# Designing an Antibody Fv Against Ubiquitin-Related Modifier 1

The target is Ubiquitin-related modifier 1: MTELNITLQFSGGMELLFDKQIEIKTSIPSEINGVKTTMKELIEFVKDKHLKERPELFVDGDTVRPGILVLINDADWELEGELEYEVAEGDKIVFISTLHGG

The starting Fv, numbered sequentially along its heavy and light chains: VH: QVQLVQSGAEVKKPGSSVKVSCKASGYTFTIRAIHWVRQAPGQGLEWIGVISFLTGQTAYNQKFKGRATITADKSTSTAYMELSSLRSEDTAVYYCARIGLLGSDGYGLQEVWGQGTLVTVSS VL: QIQLTQSPSSLSASVGDRVTITCSASSSVSYIYWYQQKPGKAPKAWIYKTSILESGVPSRFSGSGSGTDYTLTISSLQPEDFATYYCQQIHQGQRTFGGGTKVEIK

Predicted structure:
């Protein structure tokens, strides 16, 4: 089992849901259930392992709440395929809260 | 609701360029990114690329890299797609779209397509 | 890029028939997205994440599959289902569509 070392960052008030941590360096398996780990699995991992409160303010179904912006290595995750993006060693994932999801 | 309105049909000669516009109207606060997709007559759909209104970054289908340029003017909520060195096989209807990866759940992230712009390349 | 092969390329079926359209990927994908397109119109999102129907899509439609093999099924074909159906996938920011399956009612 290979682990991926990643950096999670939180801003725009998102850090309040994570005990005011603005950065978490952690690791996640490169495969889960025989499938390469994608942002879908990463979001579930962040929710289960690091989120301190109020999961409805972070997730909606298997993705982030619509008012949350996601950057992968400084790129808008929509350019990278959003939930379909395969997480890689050294990735930096940023979750940015906005006032409202629209 | 968001609507995407494209510029009108164009007739172009081989070797020239075309620039198609796509203006968002309505609740434009929900526009995150605009994709461009084309469809040649009687053919299937082909993704050209995308621009993020959040970051200004672009990504392109590798087949179009070097010929396609996608830009946006956030102040007017308008995206543009320019295709250079036109050939007859570039004759197609060009669509802009806000593609939603999550289902429509009332957040204004529903998938919206423009009406299409016919570009005809002929000598 | 991952190529999507749809089968059949066209079909003709009677009202009430069960219709199945396949989409095969050149390598494993996480999800398939389906679009319906009627002549002269832009495509409409129809099924997302393999099996979830878009709002307003009749329950006679369903999607299933995993890995490389995916299907769209119409349990009881209706006249308004005449259209071309496209599958789509996303991998590493690259989007590709299948070649389409044209469904004719007769």
């Amino acid at each position: 089992m290979t682990e991926l070392n990643i950096t999670l960052q939180f801003s725009g008030g998102m850090e309040l849901l994570f005990d005011k941590q603005i950065e978490i360096k952690t690791s996640i398996p490169s495969e889960i259930n025989g499938v390469k780990t994608t942002m879908k699995e990463l979001i579930e991992f962040v929710k289960d392992k690091h989120l301190k409160e109020r999961p409805e303010l972070f997730v909606d179904g298997d993705t982030v709440r619509p008012g949350i912006l996601v950057l992968i290595n400084d790129a808008d995750w929509e350019l990278e395929g959003e939930l379909e993006y395969e997480v890689a060693e050294g990735d930096k994932i940023v979750f940015i809260s906005t006032l409202h999801g629209g | 609701q968001v609507q995407l309105v494209q510029s009108g049909a164009e007739v172009k000669k081989p070797g020239s360029s075309v620039k198609v516009s796509c203006k968002a109207s309505g609740y434009t606060f929900t526009i995150r990114a605009i994709h461009w997709v084309r469809q040649a007559p009687g053919q299937g759909l082909e993704w050209i690329g995308v621009i993020s209104f959040l970051t200004g970054q672009t990504a392109y289908n590798q087949k179009f890299k070097g010929r396609a340029t996608i830009t946006a003017d956030k102040s007017t909520s308008t995206a543009y797609m320019e295709l250079s060195s036109l050939r007859s096989e570039d004759t197609a209807v060009y669509y802009c779209a806000r593609i939603g990866l999550l289902g429509s759940d009332g957040y204004g992230l529903q998938e919206v397509w423009g009406q299409g712009t016919l570009v005809t390349v002929s000598s | 890029q991952i190529q999507l092969t749809q089968s059949p390329s066209s079909l003709s079926a009677s009202v009430g028939d069960r219709v199945t359209i396949t989409c095969s990927a050149s390598s494993s994908v996480s999800y398939i997205y389906w679009y319906q397109q009627k002549p002269g119109k832009a495509p409409k999102a129809w099924i997302y994440k393999t099996s979830i129907l878009e709002s307003g899509v009749p329950s006679r439609f369903s999607g299933s599959g995993s890995g490389t093999d995916y299907t769209l099924t119409i349990s009881s074909l209706q006249p308004e289902d005449f259209a071309t159906y496209y599958c789509q996938q996303i991998h590493q920011g690259q989007r590709t569509f299948g070649g389409g399956t044209k469904v004719e009612i007769k």

All structures and binding effects here are computed predictions, not measurements.

## Heavy CDR-H2 and CDR-H1

Trial 1. How does heavy Gln57His fare against our baseline, the starting design?

Result: It is predicted to fare worse. A flexible amide in CDR-H2 becomes a stiffer ring, but neither design has a reliable placement on the target, so contacts cannot tell us why.

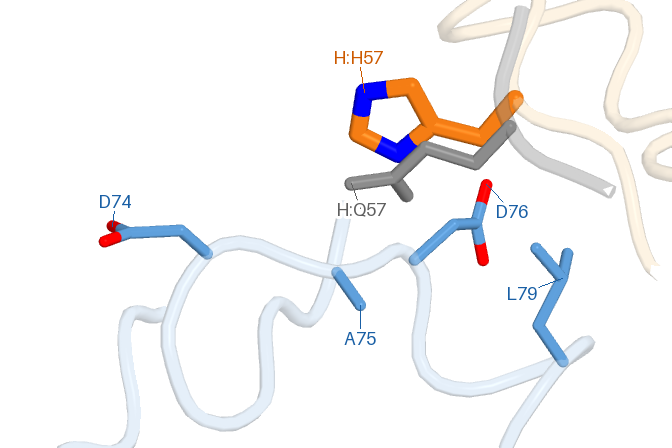
Heavy Gln57His near target Asp74, Ala75 and Asp76, with the old side chain gray, the new one orange and target residues blue. Here and below, any dashes link polar atoms that lie close in one sampled model; only those that persist from model to model count as bonds in the text.

Trial 2. If we swap in heavy Arg32Tyr, does the binder hold on any differently?

Result: Yes, its predicted hold weakens. CDR-H1 gives up a positive charge, though the binding geometry remains too uncertain to identify any lost partner.

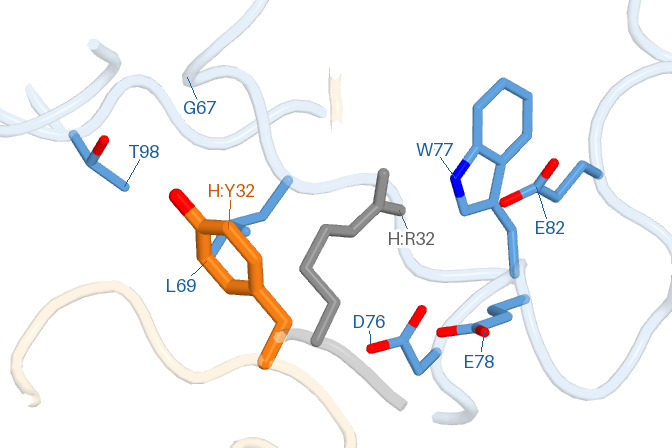
Heavy Arg32Tyr near target Asp76, Trp77, Glu78 and Glu82.

## Heavy CDR-H3 and CDR-H1

Trial 3. Do heavy Leu102Arg and Tyr107Ser together leave the Fv binding the target better or worse than the baseline?

Result: Far better in the prediction, and both replacements enter the baseline. The binder now has a credible pose, yet both new CDR-H3 residues only graze target Pro66, so direct contacts do not explain the gain. Added positive charge may suit this acidic site, and shedding a ring may let the loop settle, but we cannot separate the two.

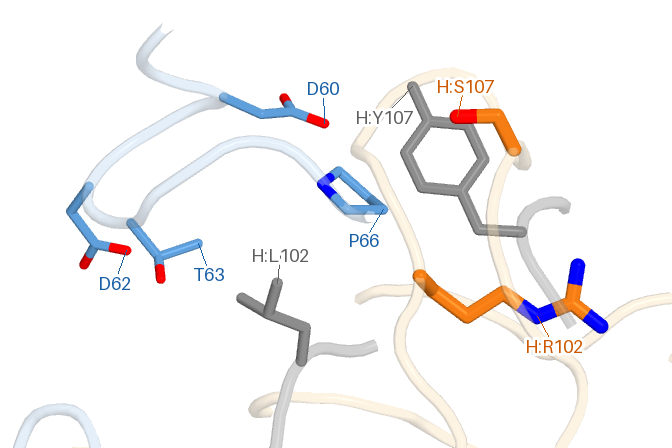
Heavy Leu102Arg and Tyr107Ser with target Asp60, Asp62, Thr63 and Pro66.

Trial 4. Where does heavy Ala33Ser stand relative to the baseline?

Result: Behind it in predicted binding. Alanine rests against target Glu78 and hydrogen-bonds to it through the backbone. Serine also bonds to that glutamate, but the binder shifts, losing the heavy His35 bond to it and the heavy Arg32 salt bridge to target Glu82. Accommodating one hydroxyl seems to disturb the neighbours.

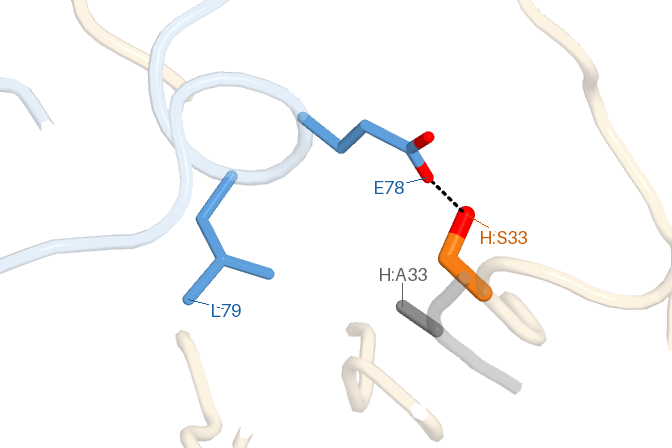
Heavy Ala33Ser beside target Glu78 and Leu79.

Trial 5. Does heavy Leu101Trp gain or lose affinity?

Result: It loses a great deal of predicted affinity. Leucine makes a nonpolar contact with target Pro66, whereas tryptophan lies against target Thr63 in an altered pose. The links from heavy Arg32 to target Glu82 and heavy His35 to target Glu78 break again, suggesting that the ring is too large for the original fit.

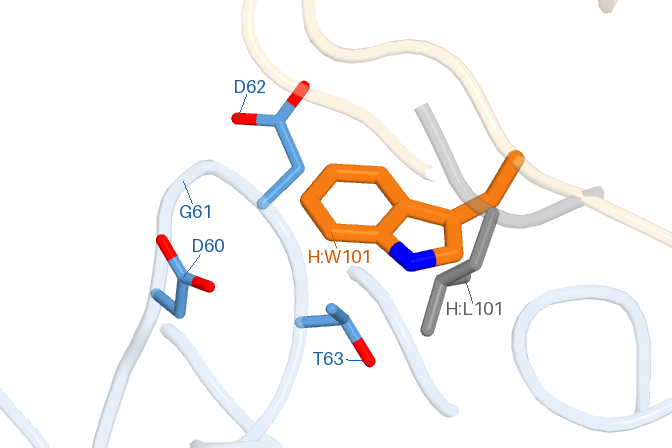
Heavy Leu101Trp near target Asp62 and Thr63, with the old binder laid onto the new pose.

## Around target Asp60 and Glu84

Trial 6. How does heavy Gly106Ser fare compared with the baseline?

Result: It is predicted to fare better, and is carried forward. Glycine has no stable contact, while serine hydrogen-bonds to target Asp60, whose carboxylate suits small donors. Heavy Gly103 also gains a backbone-to-backbone bond with target Asp62. These gains plausibly outweigh bonds lost elsewhere, including one from light Tyr31 to target Asp62.

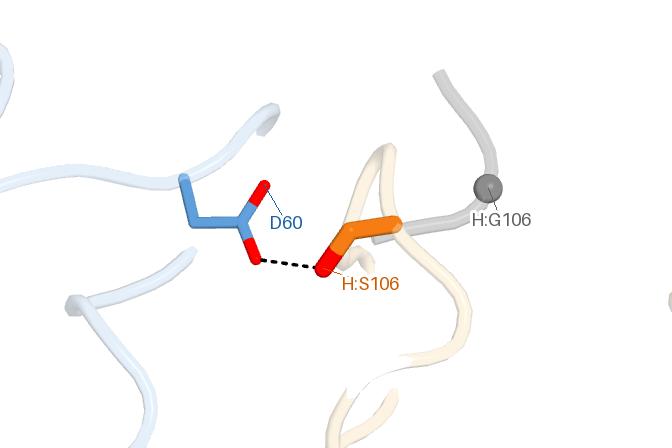
Heavy Gly106Ser beside target Asp60, with the old binder laid onto the new pose.

Trial 7. With heavy Asp105Ser and light Tyr31Asn swapped in, does the hold change?

Result: Yes, the modelled hold improves, and both join the baseline. Heavy Asp105 puts a negative charge beside target Asp60; serine removes that repulsion, keeps the backbone bond and adds a side-chain bond. Light Asn31 lies against target Glu84 as the tyrosine does, and also hydrogen-bonds to it. Either replacement, or both, could account for the gain.

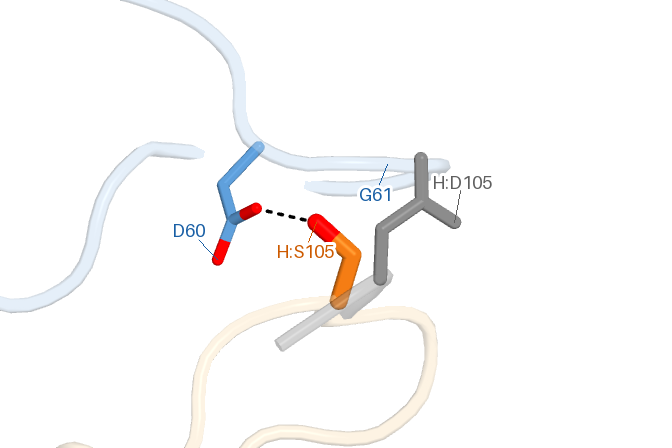
Heavy Asp105Ser beside target Asp60 and Gly61.

## The CDR loops across the acidic surface

Trial 8. With heavy Arg32Asp and Gly103Thr, does the Fv bind the target better or worse than the baseline?

Result: Far worse, as computed. Arginine forms salt bridges with target Glu78 and Glu82, while aspartate shares their charge and finds no steady partner. Threonine loses the backbone bond that heavy Gly103 makes to target Asp62, perhaps because the loop needs glycine's flexibility. Both losses are plausible causes.

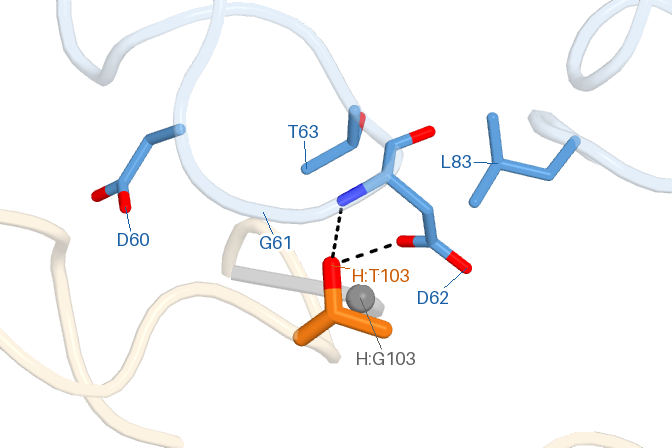
Heavy Gly103Thr near target Asp60, Asp62 and Thr63.

Trial 9. Where do heavy Thr58Lys and Ser105Ala leave the design?

Result: About level in predicted binding, so the baseline stays. Threonine and lysine alike only brush target Leu79. Alanine gives up the side-chain bond to target Asp60 but retains the backbone bond. This suggests that the hydroxyl at heavy position 105 is dispensable, although the lysine could mask a cost.

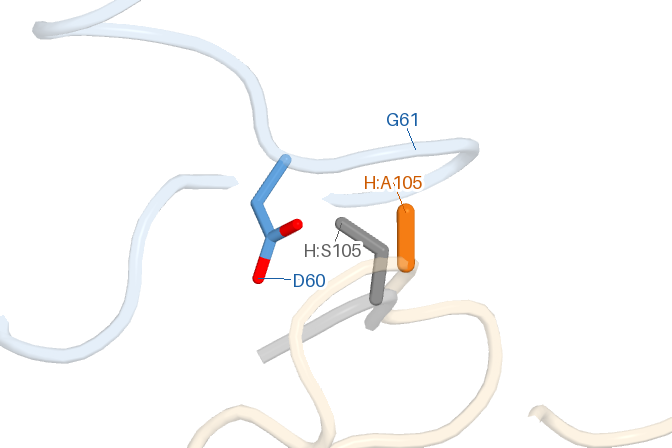
Heavy Ser105Ala beside target Asp60 and Gly61.

Trial 10. Does affinity rise or fall with heavy Ser104Tyr?

Result: Predicted affinity falls sharply. Serine hydrogen-bonds to target Asp60. Tyrosine instead presses against target Asp60 and Thr63 and bonds to the backbone of target Val64. Meanwhile heavy Arg32, His35 and Leu101 lose their links to target Glu82, Glu78 and Pro66, respectively. The ring apparently gains local contacts at the expense of the wider interface.

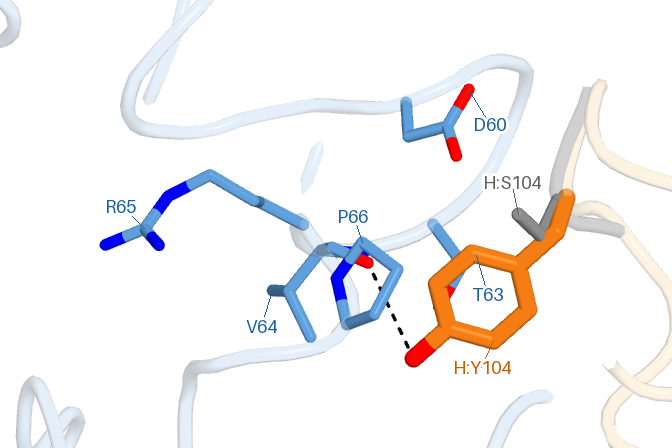
Heavy Ser104Tyr with target Asp60, Thr63, Val64 and Pro66.

Trial 11. If we introduce heavy Arg32Gly and light Gly93Lys, does the binder hold on differently?

Result: Yes, it is expected to hold far less well. The CDR-L3 lysine forms a salt bridge with target Glu80, which the original glycine hardly reaches. On the heavy chain, however, the bridges to target Glu78 and Glu82 vanish. A new charge pair elsewhere does not appear to compensate.

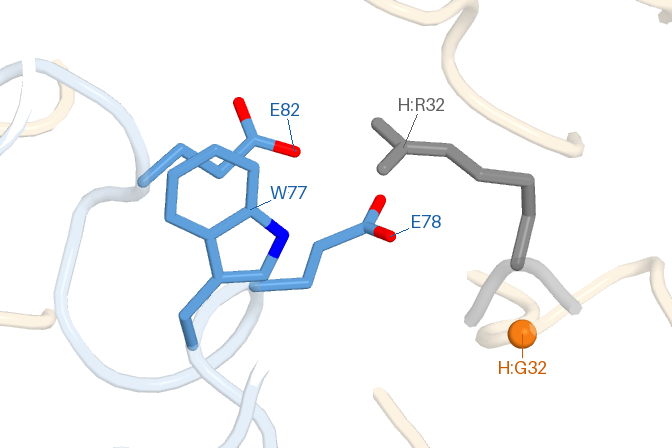
Heavy Arg32Gly near target Trp77, Glu78 and Glu82.

Trial 12. Do heavy Gly103Tyr and Gln110Phe leave the binder gripping the target better or worse than the baseline?

Result: Worse, by prediction. Heavy position 110 has no lasting target contact in either form. Tyrosine trades glycine's backbone bond with target Asp62 for packing against target Thr63, Val64 and Trp77 and a bond to the target Ile68 backbone. The binder moves, and heavy Leu101 leaves target Thr63 and Pro66. The tyrosine's bulk is a likely cause, though it is not tested alone.

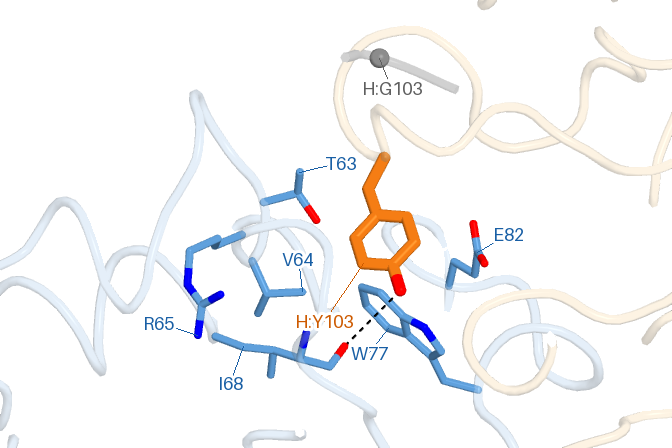
Heavy Gly103Tyr near target Thr63, Val64, Ile68 and Trp77, with the old binder laid onto the new pose.

## From target Asp74 to Glu82

Trial 13. Where does heavy Ser52Thr stand against the baseline?

Result: Roughly level in modelled binding, and it is not kept. Serine hydrogen-bonds to target Asp76; threonine, with its extra methyl, simply packs against target Asp76 and Leu79. As the pose adjusts, heavy Thr55 picks up a bond to that aspartate, perhaps offsetting losses that include the heavy His35 bond to target Glu78.

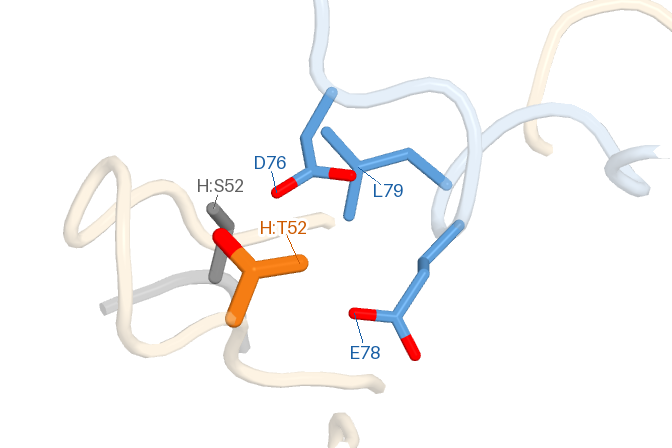
Heavy Ser52Thr with target Asp76, Glu78 and Leu79.

Trial 14. How does the pair heavy Arg32Trp and Thr58Phe fare?

Result: It is predicted to fare far worse. Uncharged tryptophan cannot reproduce the salt bridges to target Glu78 and Glu82 and makes no stable contact. Heavy Ala33 also loses its backbone bond to target Glu78. Heavy position 58 still only skims target Leu79, so losing arginine is the likelier explanation.

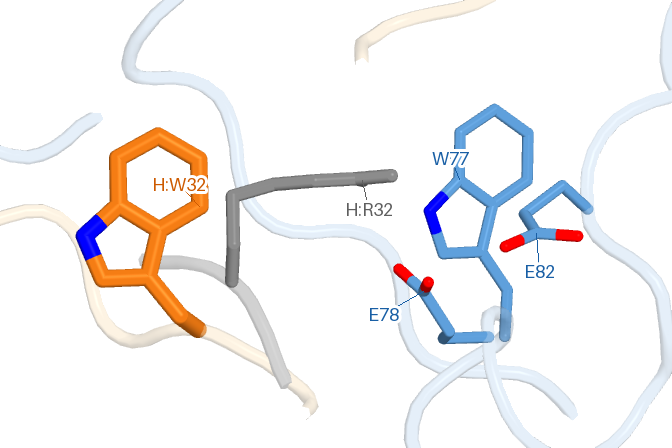
Heavy Arg32Trp near target Trp77, Glu78 and Glu82.

Trial 15. Does heavy Gln57Tyr gain or lose affinity?

Result: It suffers a large loss of predicted affinity. Glutamine's amide hydrogen-bonds to the backbone of target Asp74 and Asp76. Tyrosine lies against target Asp74 and Ala75 without those bonds. The binder repositions, and heavy Arg32 bridges to target Asp76 in place of target Glu82. The amide may therefore help align the whole interface.

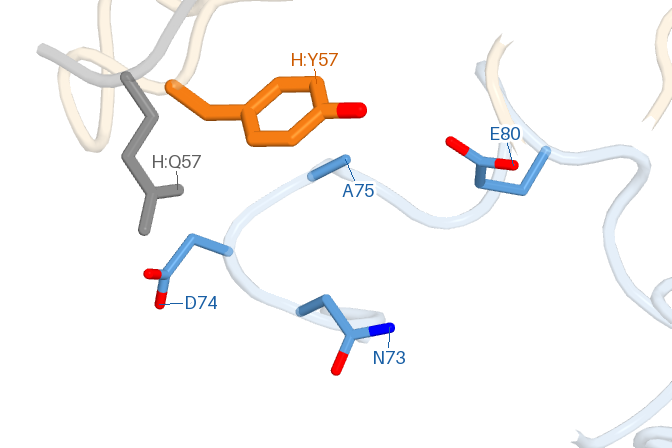
Heavy Gln57Tyr near target Asn73, Asp74 and Ala75, with the old binder laid onto the new pose.

## Along CDR-H1 and CDR-H3

Trial 16. Does swapping in heavy Ile31Met and Arg102Asn change the hold?

Result: Yes, the computed hold weakens. Isoleucine sits against target Gly67, whereas methionine scarcely reaches target Leu69. Asparagine packs more closely against target Thr63 and Leu83 than arginine does, but removes a positive charge near an acidic surface. Heavy His35, Leu101 and Gly103 also lose contacts, and we cannot assign the cost to either replacement.

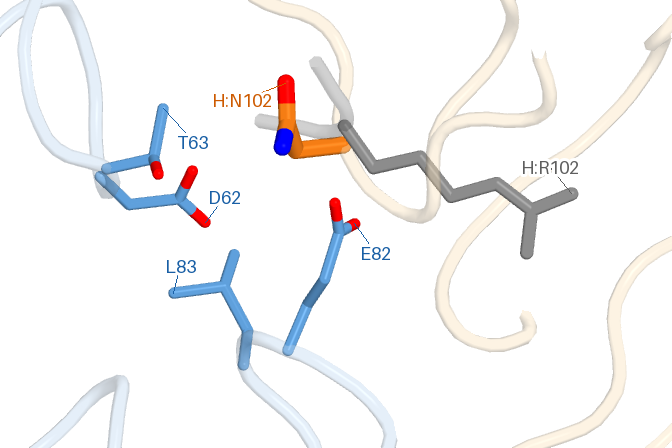
Heavy Arg102Asn with target Asp62, Thr63, Glu82 and Leu83.

Trial 17. Does heavy Ala33Val leave the Fv binding the target better or worse than the baseline?

Result: Far worse in the model. Valine still touches target Glu78, but the backbone bond is gone, and neighbouring heavy Arg32 loses both its packing there and its bridge to target Glu82. Taken with the serine trial, this suggests there is little room for more than a methyl group.

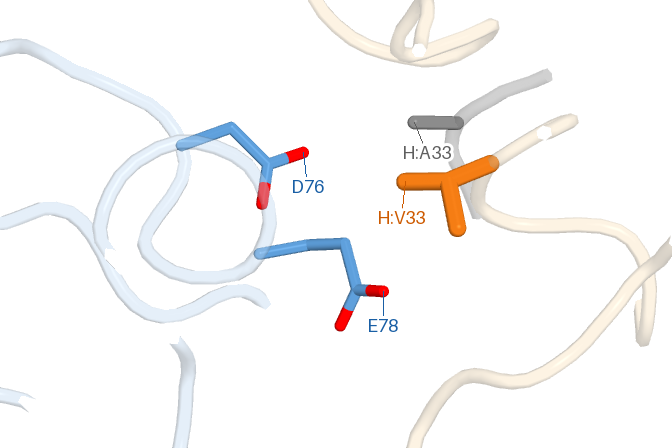
Heavy Ala33Val beside target Asp76 and Glu78.

Trial 18. Where does the variant with heavy Ser106His and Gly108His stand?

Result: About level with the baseline in predicted binding, and neither replacement is adopted. Heavy His106 keeps a side-chain hydrogen bond to target Asp60, though not the backbone bond, so another donor seems acceptable here. Heavy position 108 has no persistent target contact before or after.

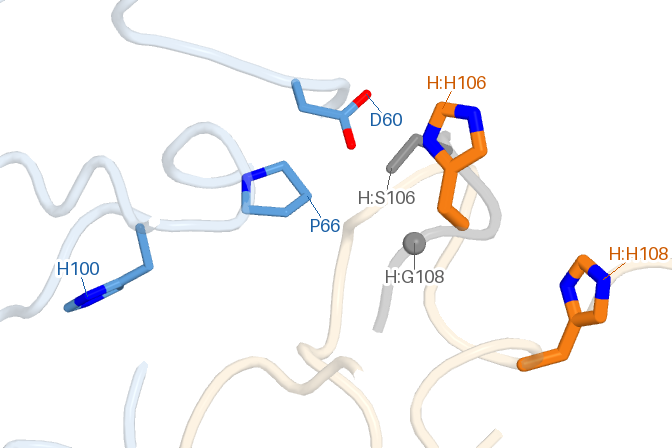
Heavy Ser106His and Gly108His with target Asp60, Pro66 and His100.

## What the target wants from a binder

The best design comes from trial 7 and carries heavy Leu102Arg, Asp105Ser, Gly106Ser and Tyr107Ser, plus light Tyr31Asn. It is predicted to bind far better than the start, with moderate confidence in its modelled interface.

Its sequence is: VH: QVQLVQSGAEVKKPGSSVKVSCKASGYTFTIRAIHWVRQAPGQGLEWIGVISFLTGQTAYNQKFKGRATITADKSTSTAYMELSSLRSEDTAVYYCARIGLRGSSSSGLQEVWGQGTLVTVSS VL: QIQLTQSPSSLSASVGDRVTITCSASSSVSNIYWYQQKPGKAPKAWIYKTSILESGVPSRFSGSGSGTDYTLTISSLQPEDFATYYCQQIHQGQRTFGGGTKVEIK

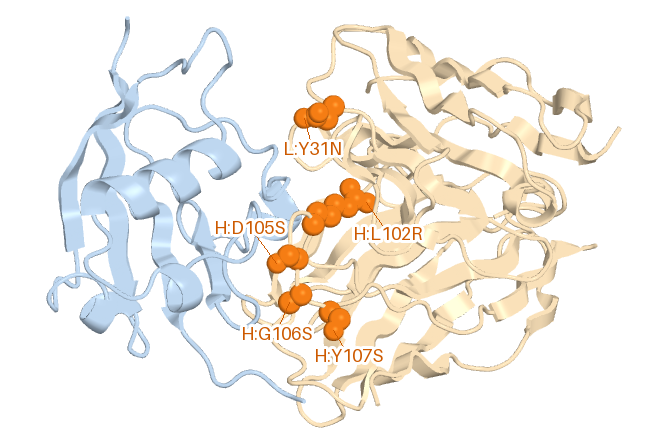
The whole final complex, with the target pale blue, the binder pale orange and side chains that differ from the start as orange spheres.

The predictions favor meeting this acidic surface with well-placed positive charge and compact hydrogen-bond donors. In CDR-H1, that means heavy Arg32 bridging target Glu78 and Glu82, supported by small Ala33 and hydrogen-bonding His35. In CDR-H2, heavy Gln57 supplies an amide for the target backbone, while position 52 accepts serine or threonine.

In CDR-H3, they favor heavy Leu101 against target Thr63 and Pro66, heavy Gly103 beside target Asp62, and uncharged, mostly small residues at heavy positions 104 to 106 around target Asp60. Heavy Arg102 and Ser107 help as a pair, for reasons the contacts leave open. Light Asn31, Tyr33 and Lys49 provide polar partners for target Glu84.

The predictions argue against removing heavy Arg32, enlarging heavy Ala33, or placing aromatic rings at heavy positions 57, 101, 104 and probably 103. An acidic side chain beside target Asp60 also looks best avoided. Above all, they favor new contacts that leave the existing fit largely intact.